# Designing a Helical Minibinder Against CsoR

An aspartate flanked by hydrophobic residues lies near the C-terminus of the copper-sensing transcriptional repressor CsoR. The largely helical surface around it is the site for a 63-residue minibinder.

Target sequence: MQMNNRSDNRGTSPHPDHDHAQHAYVHSQAEKKAVINRLSKAVGHIEAIKRMVENDADCSQILIQLAAVKAAINNTGNLVLKNHISHCIVQAAKEGDEKAISDLNTAIDRFIK

Starting binder: SKSFTERLIDQYENQIERLDREMARLDDDDPEDRTFRRNAEQKKAIFRIIISKLRIALAAERQ

The two are predicted to dock like this:
């Protein structure tokens, strides 16, 4: 259906070197957006918990919601760590970059104990 | 002679083995030991992801 119109959306040439940078940028922006979306949901959840406290909600229900936010933050941290691994480990290995490896290991130990 | 990538794989595999030995000494009736096991399993899962990516990179180096 559309392949012959494939001079494509980029028109003819406005972005030749930009393609490589755009691919890296898009991956980084997509990962950033996923983390921000999870953080935004956690903020909204925290705001709801604040209203529960203001309205004298049952203490056990408040604790259940706090536990859910804690889990969401932990899962977000796991996503950040996995994104960091994806960006760092293969290039660090190719370059023999022992400092990058050490920094990655430190981040793992600090986040997970 | 091992490449840098192979040595990294060995290092992360050794860390998994160390965590397994430490977990073998835990008392699962103790709440603090259950927390330690949970955290150790999370670390192992991350180390396995790292090893998987390094093995792919190692295979590409040898192509």

The binder meets the site with its first and second helices. Below, residues numbered up to 63 belong to the binder, and those from 74 onward to the target. All structures and effects come from computation, and none is confirmed by experiment. Each mutant is made from, and compared with, the running best.

## 1. Lysine 43 to arginine

Lys43, in helix 2, forms a salt bridge with the target's Asp109 and rests against Ile112. Introducing arginine is predicted to leave binding intact. Arg43 keeps both interactions and adds a hydrogen bond to the Ile112 backbone, so either cation seems to serve. The starting design remains the running best.

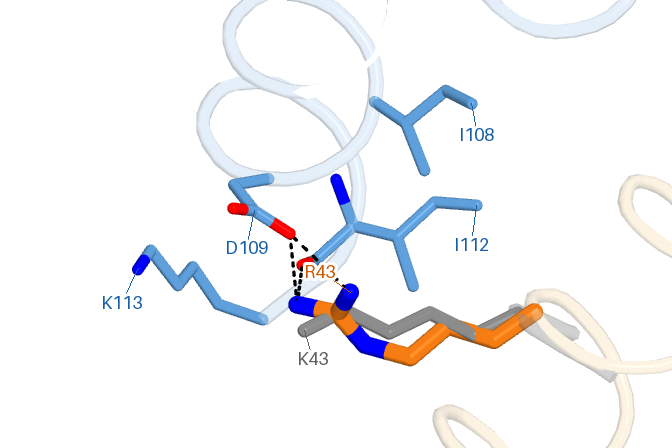
Lysine 43 (gray) to arginine (orange), with target residues including Asp109 and Ile112 in blue. Each close-up shows one of several predicted models, with close polar atoms joined by dashes; only those that persist from model to model count as bonds in the text.

## 2. Leucine 8 to arginine

Leu8, in helix 1, lies against the target's Ala93 and Ile101. Given arginine here, the model expects essentially unaltered binding. Arg8 loses Ala93 but still meets Ile101, perhaps through its aliphatic stem. Leucine stays.

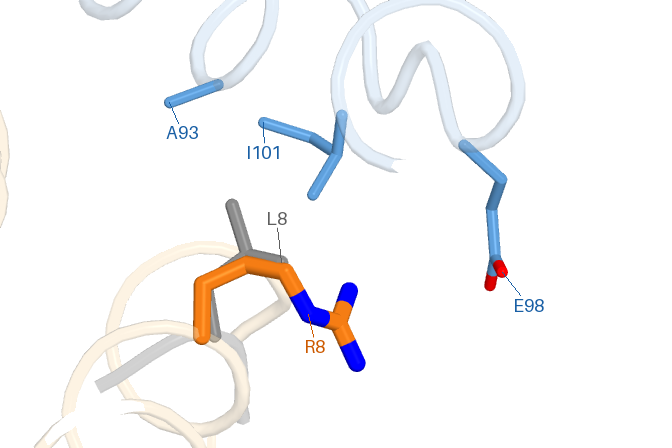
Leucine 8 to arginine, near target Ala93, Glu98 and Ile101.

## 3. Glutamine 15 to arginine

Gln15, in helix 1, has no stable contact with the target. With arginine, the predicted direction of binding is upward. Arg15 forms a salt bridge with Asp109, while Gln42 gains a hydrogen bond to Asn78 and Lys43 one to the Ile112 backbone. The longer, charged side chain probably helps tie helix 1 to the aspartate. This mutant becomes the running best.

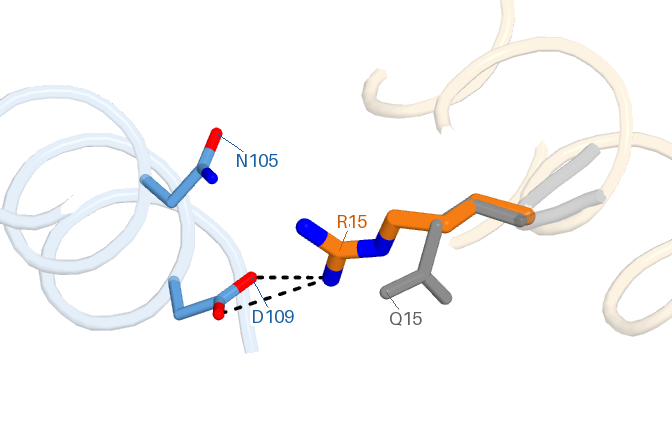
Glutamine 15 to arginine, with target Asn105 and Asp109.

## 4. Isoleucine 49 to leucine and alanine 60 to glutamate

In helix 2, Ile49 touches the target's Lys82, and Ala60 has no lasting partner. One would expect this double mutant to bind more tightly than the running best. Leu49 reaches Ile85 as well as Lys82, whereas Glu60 makes no consistent contact. Better hydrophobic packing is plausible, but neither mutation is tested alone, so neither can take the credit. Both are carried forward.

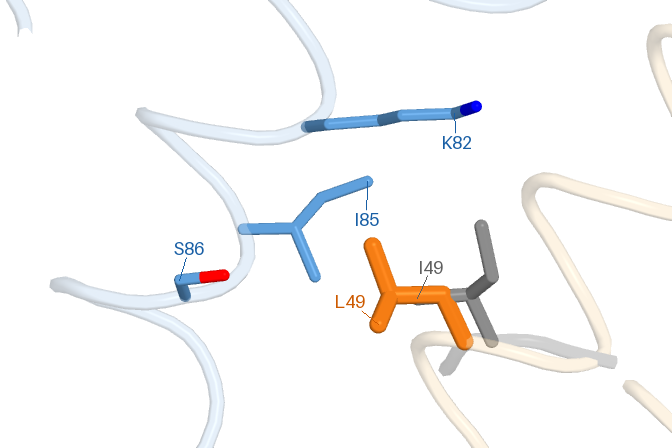
Isoleucine 49 to leucine, with target Lys82, Ile85 and Ser86.

## 5. Methionine 23 to isoleucine

Met23, in helix 1, sits away from the target. When isoleucine replaces it, modelled binding persists about unchanged. Ile23 is also out of reach, which likely explains the indifference. Methionine stays.

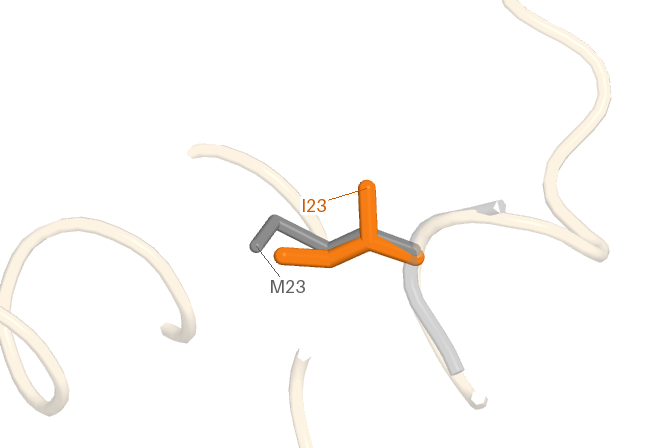
Methionine 23 to isoleucine, with no target residue close enough to draw.

## 6. Alanine 57 to valine

Ala57, late in helix 2, sits against the target's Val90. Introducing valine is predicted to lower binding. Val57 touches both Val90 and Lys94, and Glu60 gains a salt bridge to Lys94, so the contacts do not explain the loss. A β-branched residue may crowd this spot or suit the helix less well. Alanine stays.

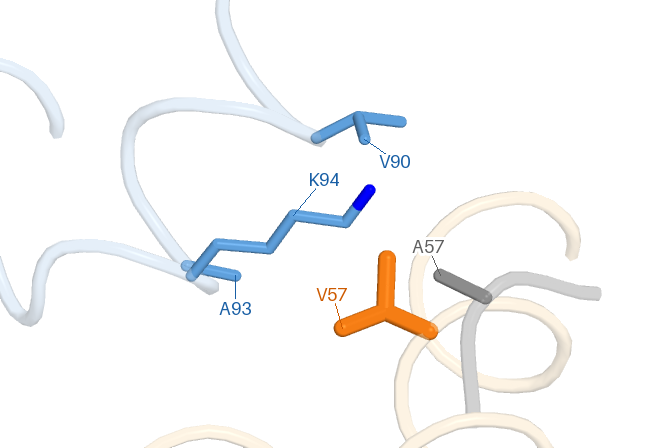
Alanine 57 to valine, with target Val90, Ala93 and Lys94.

## 7. Phenylalanine 47 to glycine

Phe47, in helix 2, covers the target's Ile108. Given glycine, the model expects diminished binding. The Ile108 contact disappears, as do the Arg15 salt bridge, the Lys43 hydrogen bond to Ile112 and the contact between Phe4 and Ile101. Asn39 newly engages Ile112 and Lys113, but losing the ring probably unsettles the wider interface. Phenylalanine stays.

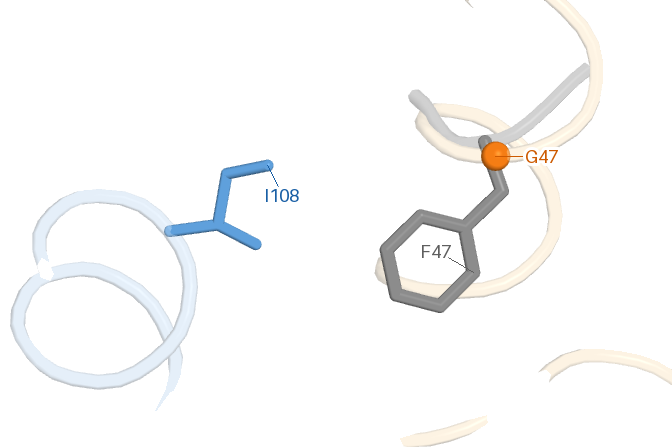
Phenylalanine 47 to glycine, beside target Ile108.

## 8. Tyrosine 12 to asparagine

Tyr12, in helix 1, leans on the target's Asn105 and hydrogen-bonds to it. With asparagine, predicted binding moves downward. Asn12 no longer holds any contact. Arg15 picks up a hydrogen bond to Asn105, which apparently cannot replace the combination of ring and hydroxyl. Tyrosine stays.

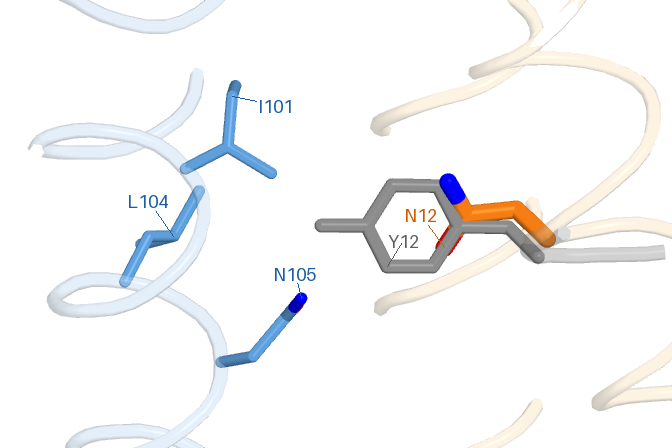
Tyrosine 12 to asparagine, with target Ile101, Leu104 and Asn105.

## 9. Alanine 45 to proline

Ala45, in helix 2, makes no regular contact with the target. One would expect the proline mutant to bind about as tightly as the running best. Pro45 has no partner either. Lys43 loses its hydrogen bond to Ile112 and Ile46 leaves Lys82, while Asn39 gains Ile112. Proline usually disrupts helices, so this tolerance deserves caution. Alanine stays.

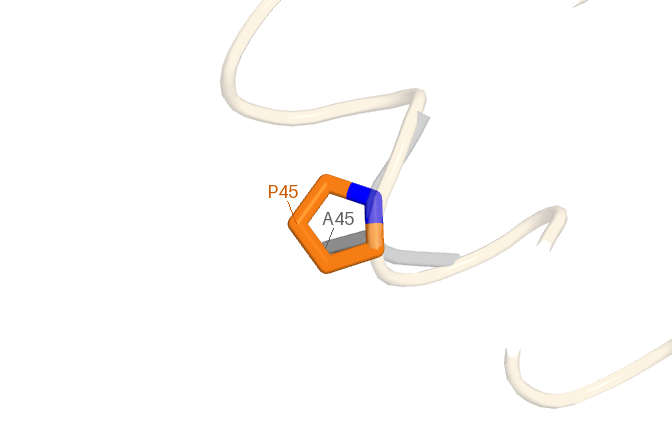
Alanine 45 to proline, with no target residue near enough to show.

## 10. Phenylalanine 4 to methionine

Phe4, early in helix 1, nestles among the target's Ala93, Gly96, Glu98 and Ile101. When methionine takes its place, computed binding holds roughly steady. Met4 keeps all these neighbors except Ile101, suggesting that the ring is dispensable. The mutation is not adopted.

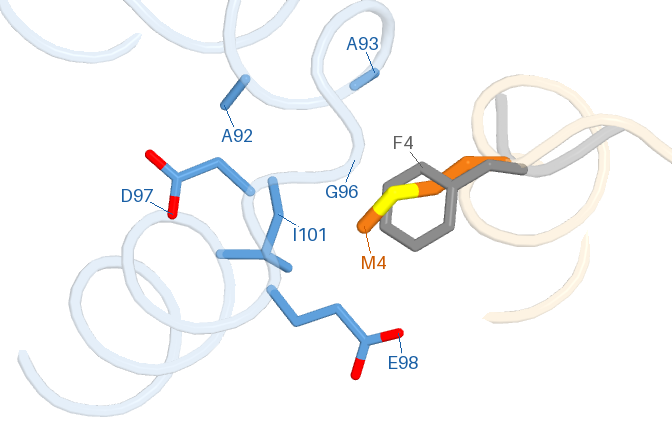
Phenylalanine 4 to methionine, with target Ala93, Gly96, Glu98 and Ile101.

## 11. Isoleucine 50 to methionine and glutamate 61 to glutamine

In helix 2, Ile50 fits against the target's Ile85 and Ile89, and Glu61 grazes Lys94. Introducing both mutations is predicted to lower binding. Met50 extends its contacts to Ile108, and Gln61 still only brushes Lys94. Added flexibility or lost charge could be responsible, but the contacts do not show which. Neither mutation is kept.

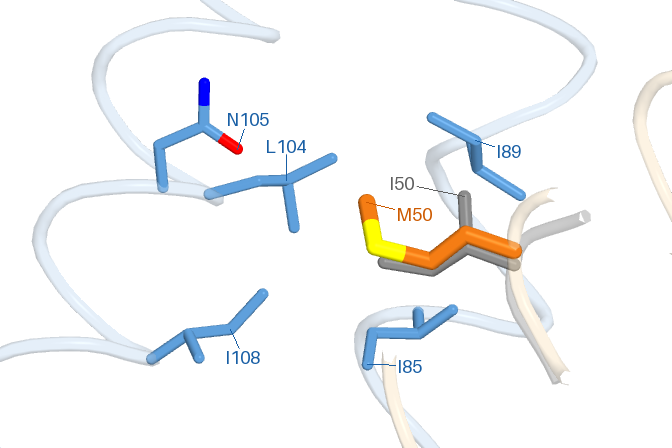
Isoleucine 50 to methionine, with target Ile85, Ile89 and Ile108.

## 12. Glutamate 61 to phenylalanine

Glu61, at the end of helix 2, only skims the target's Lys94. Given phenylalanine, the model expects much the same binding. Phe61 settles against Lys94, and Ser1 gains backbone hydrogen bonds to Ala93 and Lys94. These peripheral contacts seem to add little, and the negative charge appears inessential. Glutamate stays.

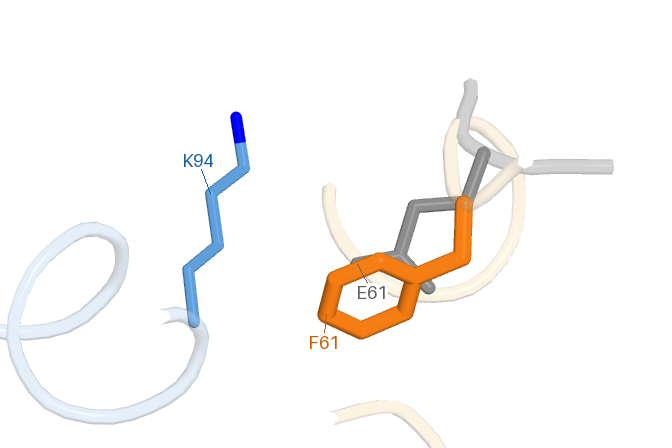
Glutamate 61 to phenylalanine, beside target Lys94.

## 13. Leucine 49 to tryptophan

Leu49 lies across the target's Lys82 and Ile85. With tryptophan, the predicted trend in binding is downward. Trp49 keeps these partners and adds Ser86, but Ile46 loses Lys82. The bulky indole may disturb its neighbor's fit. Leucine stays.

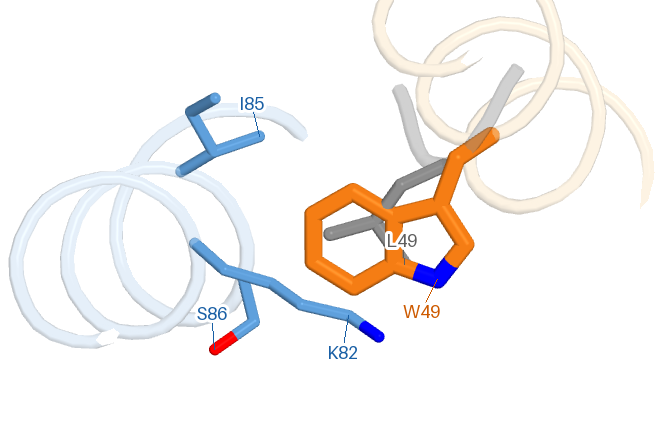
Leucine 49 to tryptophan, with target Lys82, Ile85 and Ser86.

## 14. Lysine 53 to leucine

Lys53, in helix 2, runs alongside the target's Ser86 and Ile89. One would expect the leucine mutant to bind about as well as the running best. Leu53 trades Ser86 for Ile85 and keeps Ile89, so the lysine probably contributes through its hydrocarbon chain more than its charge. Lysine stays.

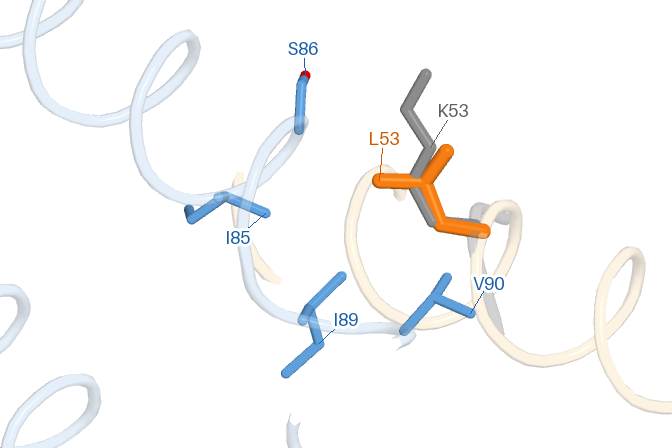
Lysine 53 to leucine, with target Ile85, Ser86 and Ile89.

## 15. Phenylalanine 4 to asparagine

Phe4 touches the target's Ala93, Gly96, Glu98 and Ile101. When asparagine is substituted, predicted binding remains about level. Asn4 makes only glancing contact with the stretch from Ala93 to Gly96, and Glu61 closes in on Lys94. Together with the methionine mutant, this suggests that position 4 contributes little despite its many neighbors. Phenylalanine stays.

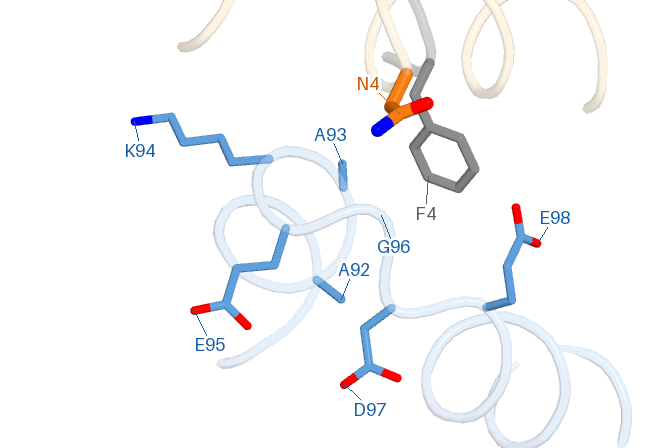
Phenylalanine 4 to asparagine, beside the target stretch from Ala92 to Glu98.

## 16. Isoleucine 46 to leucine

Ile46, in helix 2, contacts the target's Lys82, Ile85 and Ile108. Introducing leucine is predicted to raise binding. Leu46 keeps these partners and reaches Leu81, while Asn39 gains Ile112. Leucine branches farther from the backbone, which probably lets it fill this hydrophobic patch more completely. This mutant becomes the running best.

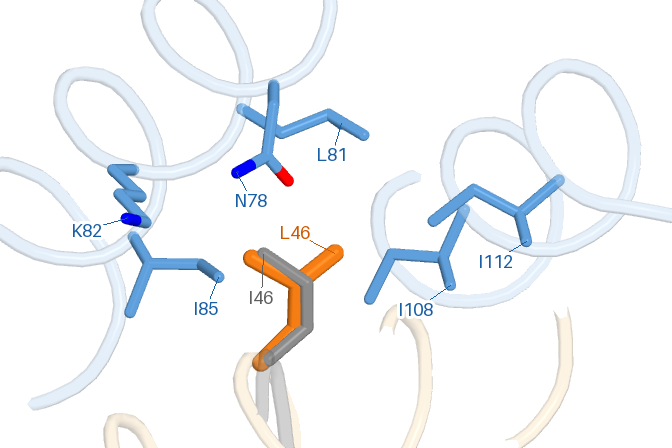
Isoleucine 46 to leucine, with target Leu81, Lys82, Ile85 and Ile108.

## 17. Lysine 43 to leucine

Lys43 pairs with the target's Asp109, rests on Ile112 and hydrogen-bonds to its backbone. Given leucine, the model expects sharply diminished binding. Leu43 retains only nonpolar contact with Ile112. Leu46 also reaches Ile112, but Gln42 loses a hydrogen bond to Asn74 and Phe47 leaves Ile108. Since arginine is tolerated, the missing charge and hydrogen-bond donor are the likely cause. Lysine stays.

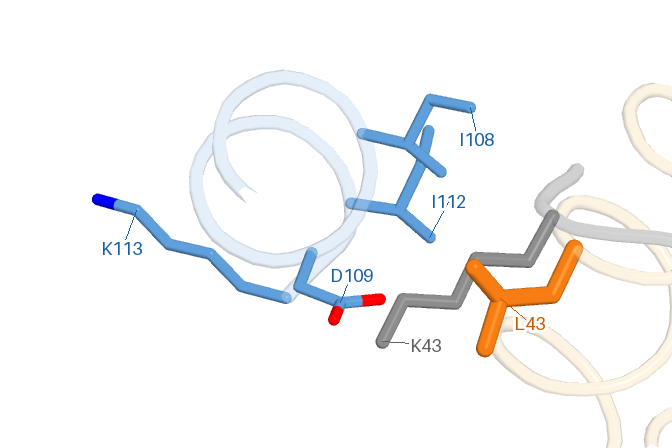
Lysine 43 to leucine, with target Asp109 and Ile112.

## 18. Leucine 49 to alanine

Leu49 spans the target's Lys82 and Ile85. With alanine, predicted binding falls steeply. Ala49 is too short to hold either contact. Considered alongside tryptophan, this suggests that the position needs a medium-sized hydrophobic side chain. Leucine stays.

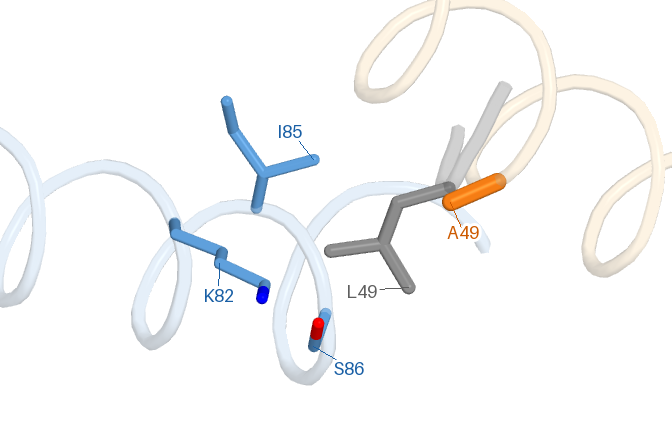
Leucine 49 to alanine, with target Lys82, Ile85 and Ser86.

## 19. Lysine 43 to phenylalanine

Lys43 links the target's Asp109 and the Ile112 backbone through its amino group. One would expect the phenylalanine mutant to bind far more weakly than the running best. Phe43 touches Ile108, Asp109 and Ile112 but forms neither the salt bridge nor the hydrogen bond. As with leucine, nonpolar contact apparently cannot replace them. Lysine stays.

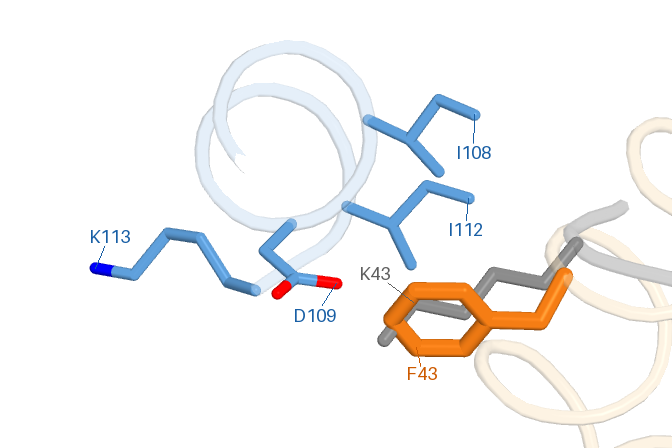
Lysine 43 to phenylalanine, with target Ile108, Asp109 and Ile112.

## What the target wants from a binder

The best design overall is mutant 16, which carries Arg15, Leu46, Leu49 and Glu60. It is predicted to bind far better than the starting design, with a confidently modelled interface.

Final binder: SKSFTERLIDQYENRIERLDREMARLDDDDPEDRTFRRNAEQKKALFRLIISKLRIALAEERQ

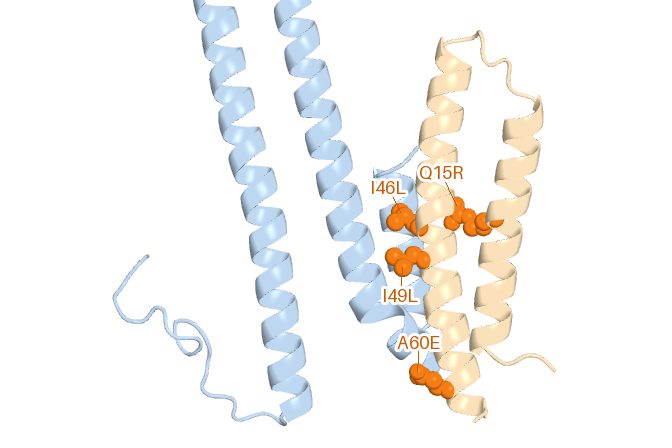
The final complex, with the target in pale blue, the binder in pale orange and the mutated side chains as orange spheres.

The predictions favor positive charge around the target's Asp109, supplied by arginine at binder position 15 and lysine or arginine at 43. Nearby, they favor Tyr12 against Asn105 and Phe47 over Ile108.

Along helix 2, they favor well-fitted aliphatic side chains: leucine at 46 and 49 against the patch formed by Leu81, Lys82 and Ile85, and a small alanine at 57 facing Val90. Ile50 is worth retaining, although its role is never isolated. Positions 4, 8, 23, 45, 53 and 61 tolerate the single mutations tried.

The predictions argue most strongly against a hydrophobic residue at 43 or alanine at 49. They also disfavor removing the rings at 12 and 47, and adding bulk at 49 or 57. On this surface, extra contacts appear to help only when charge and shape also match.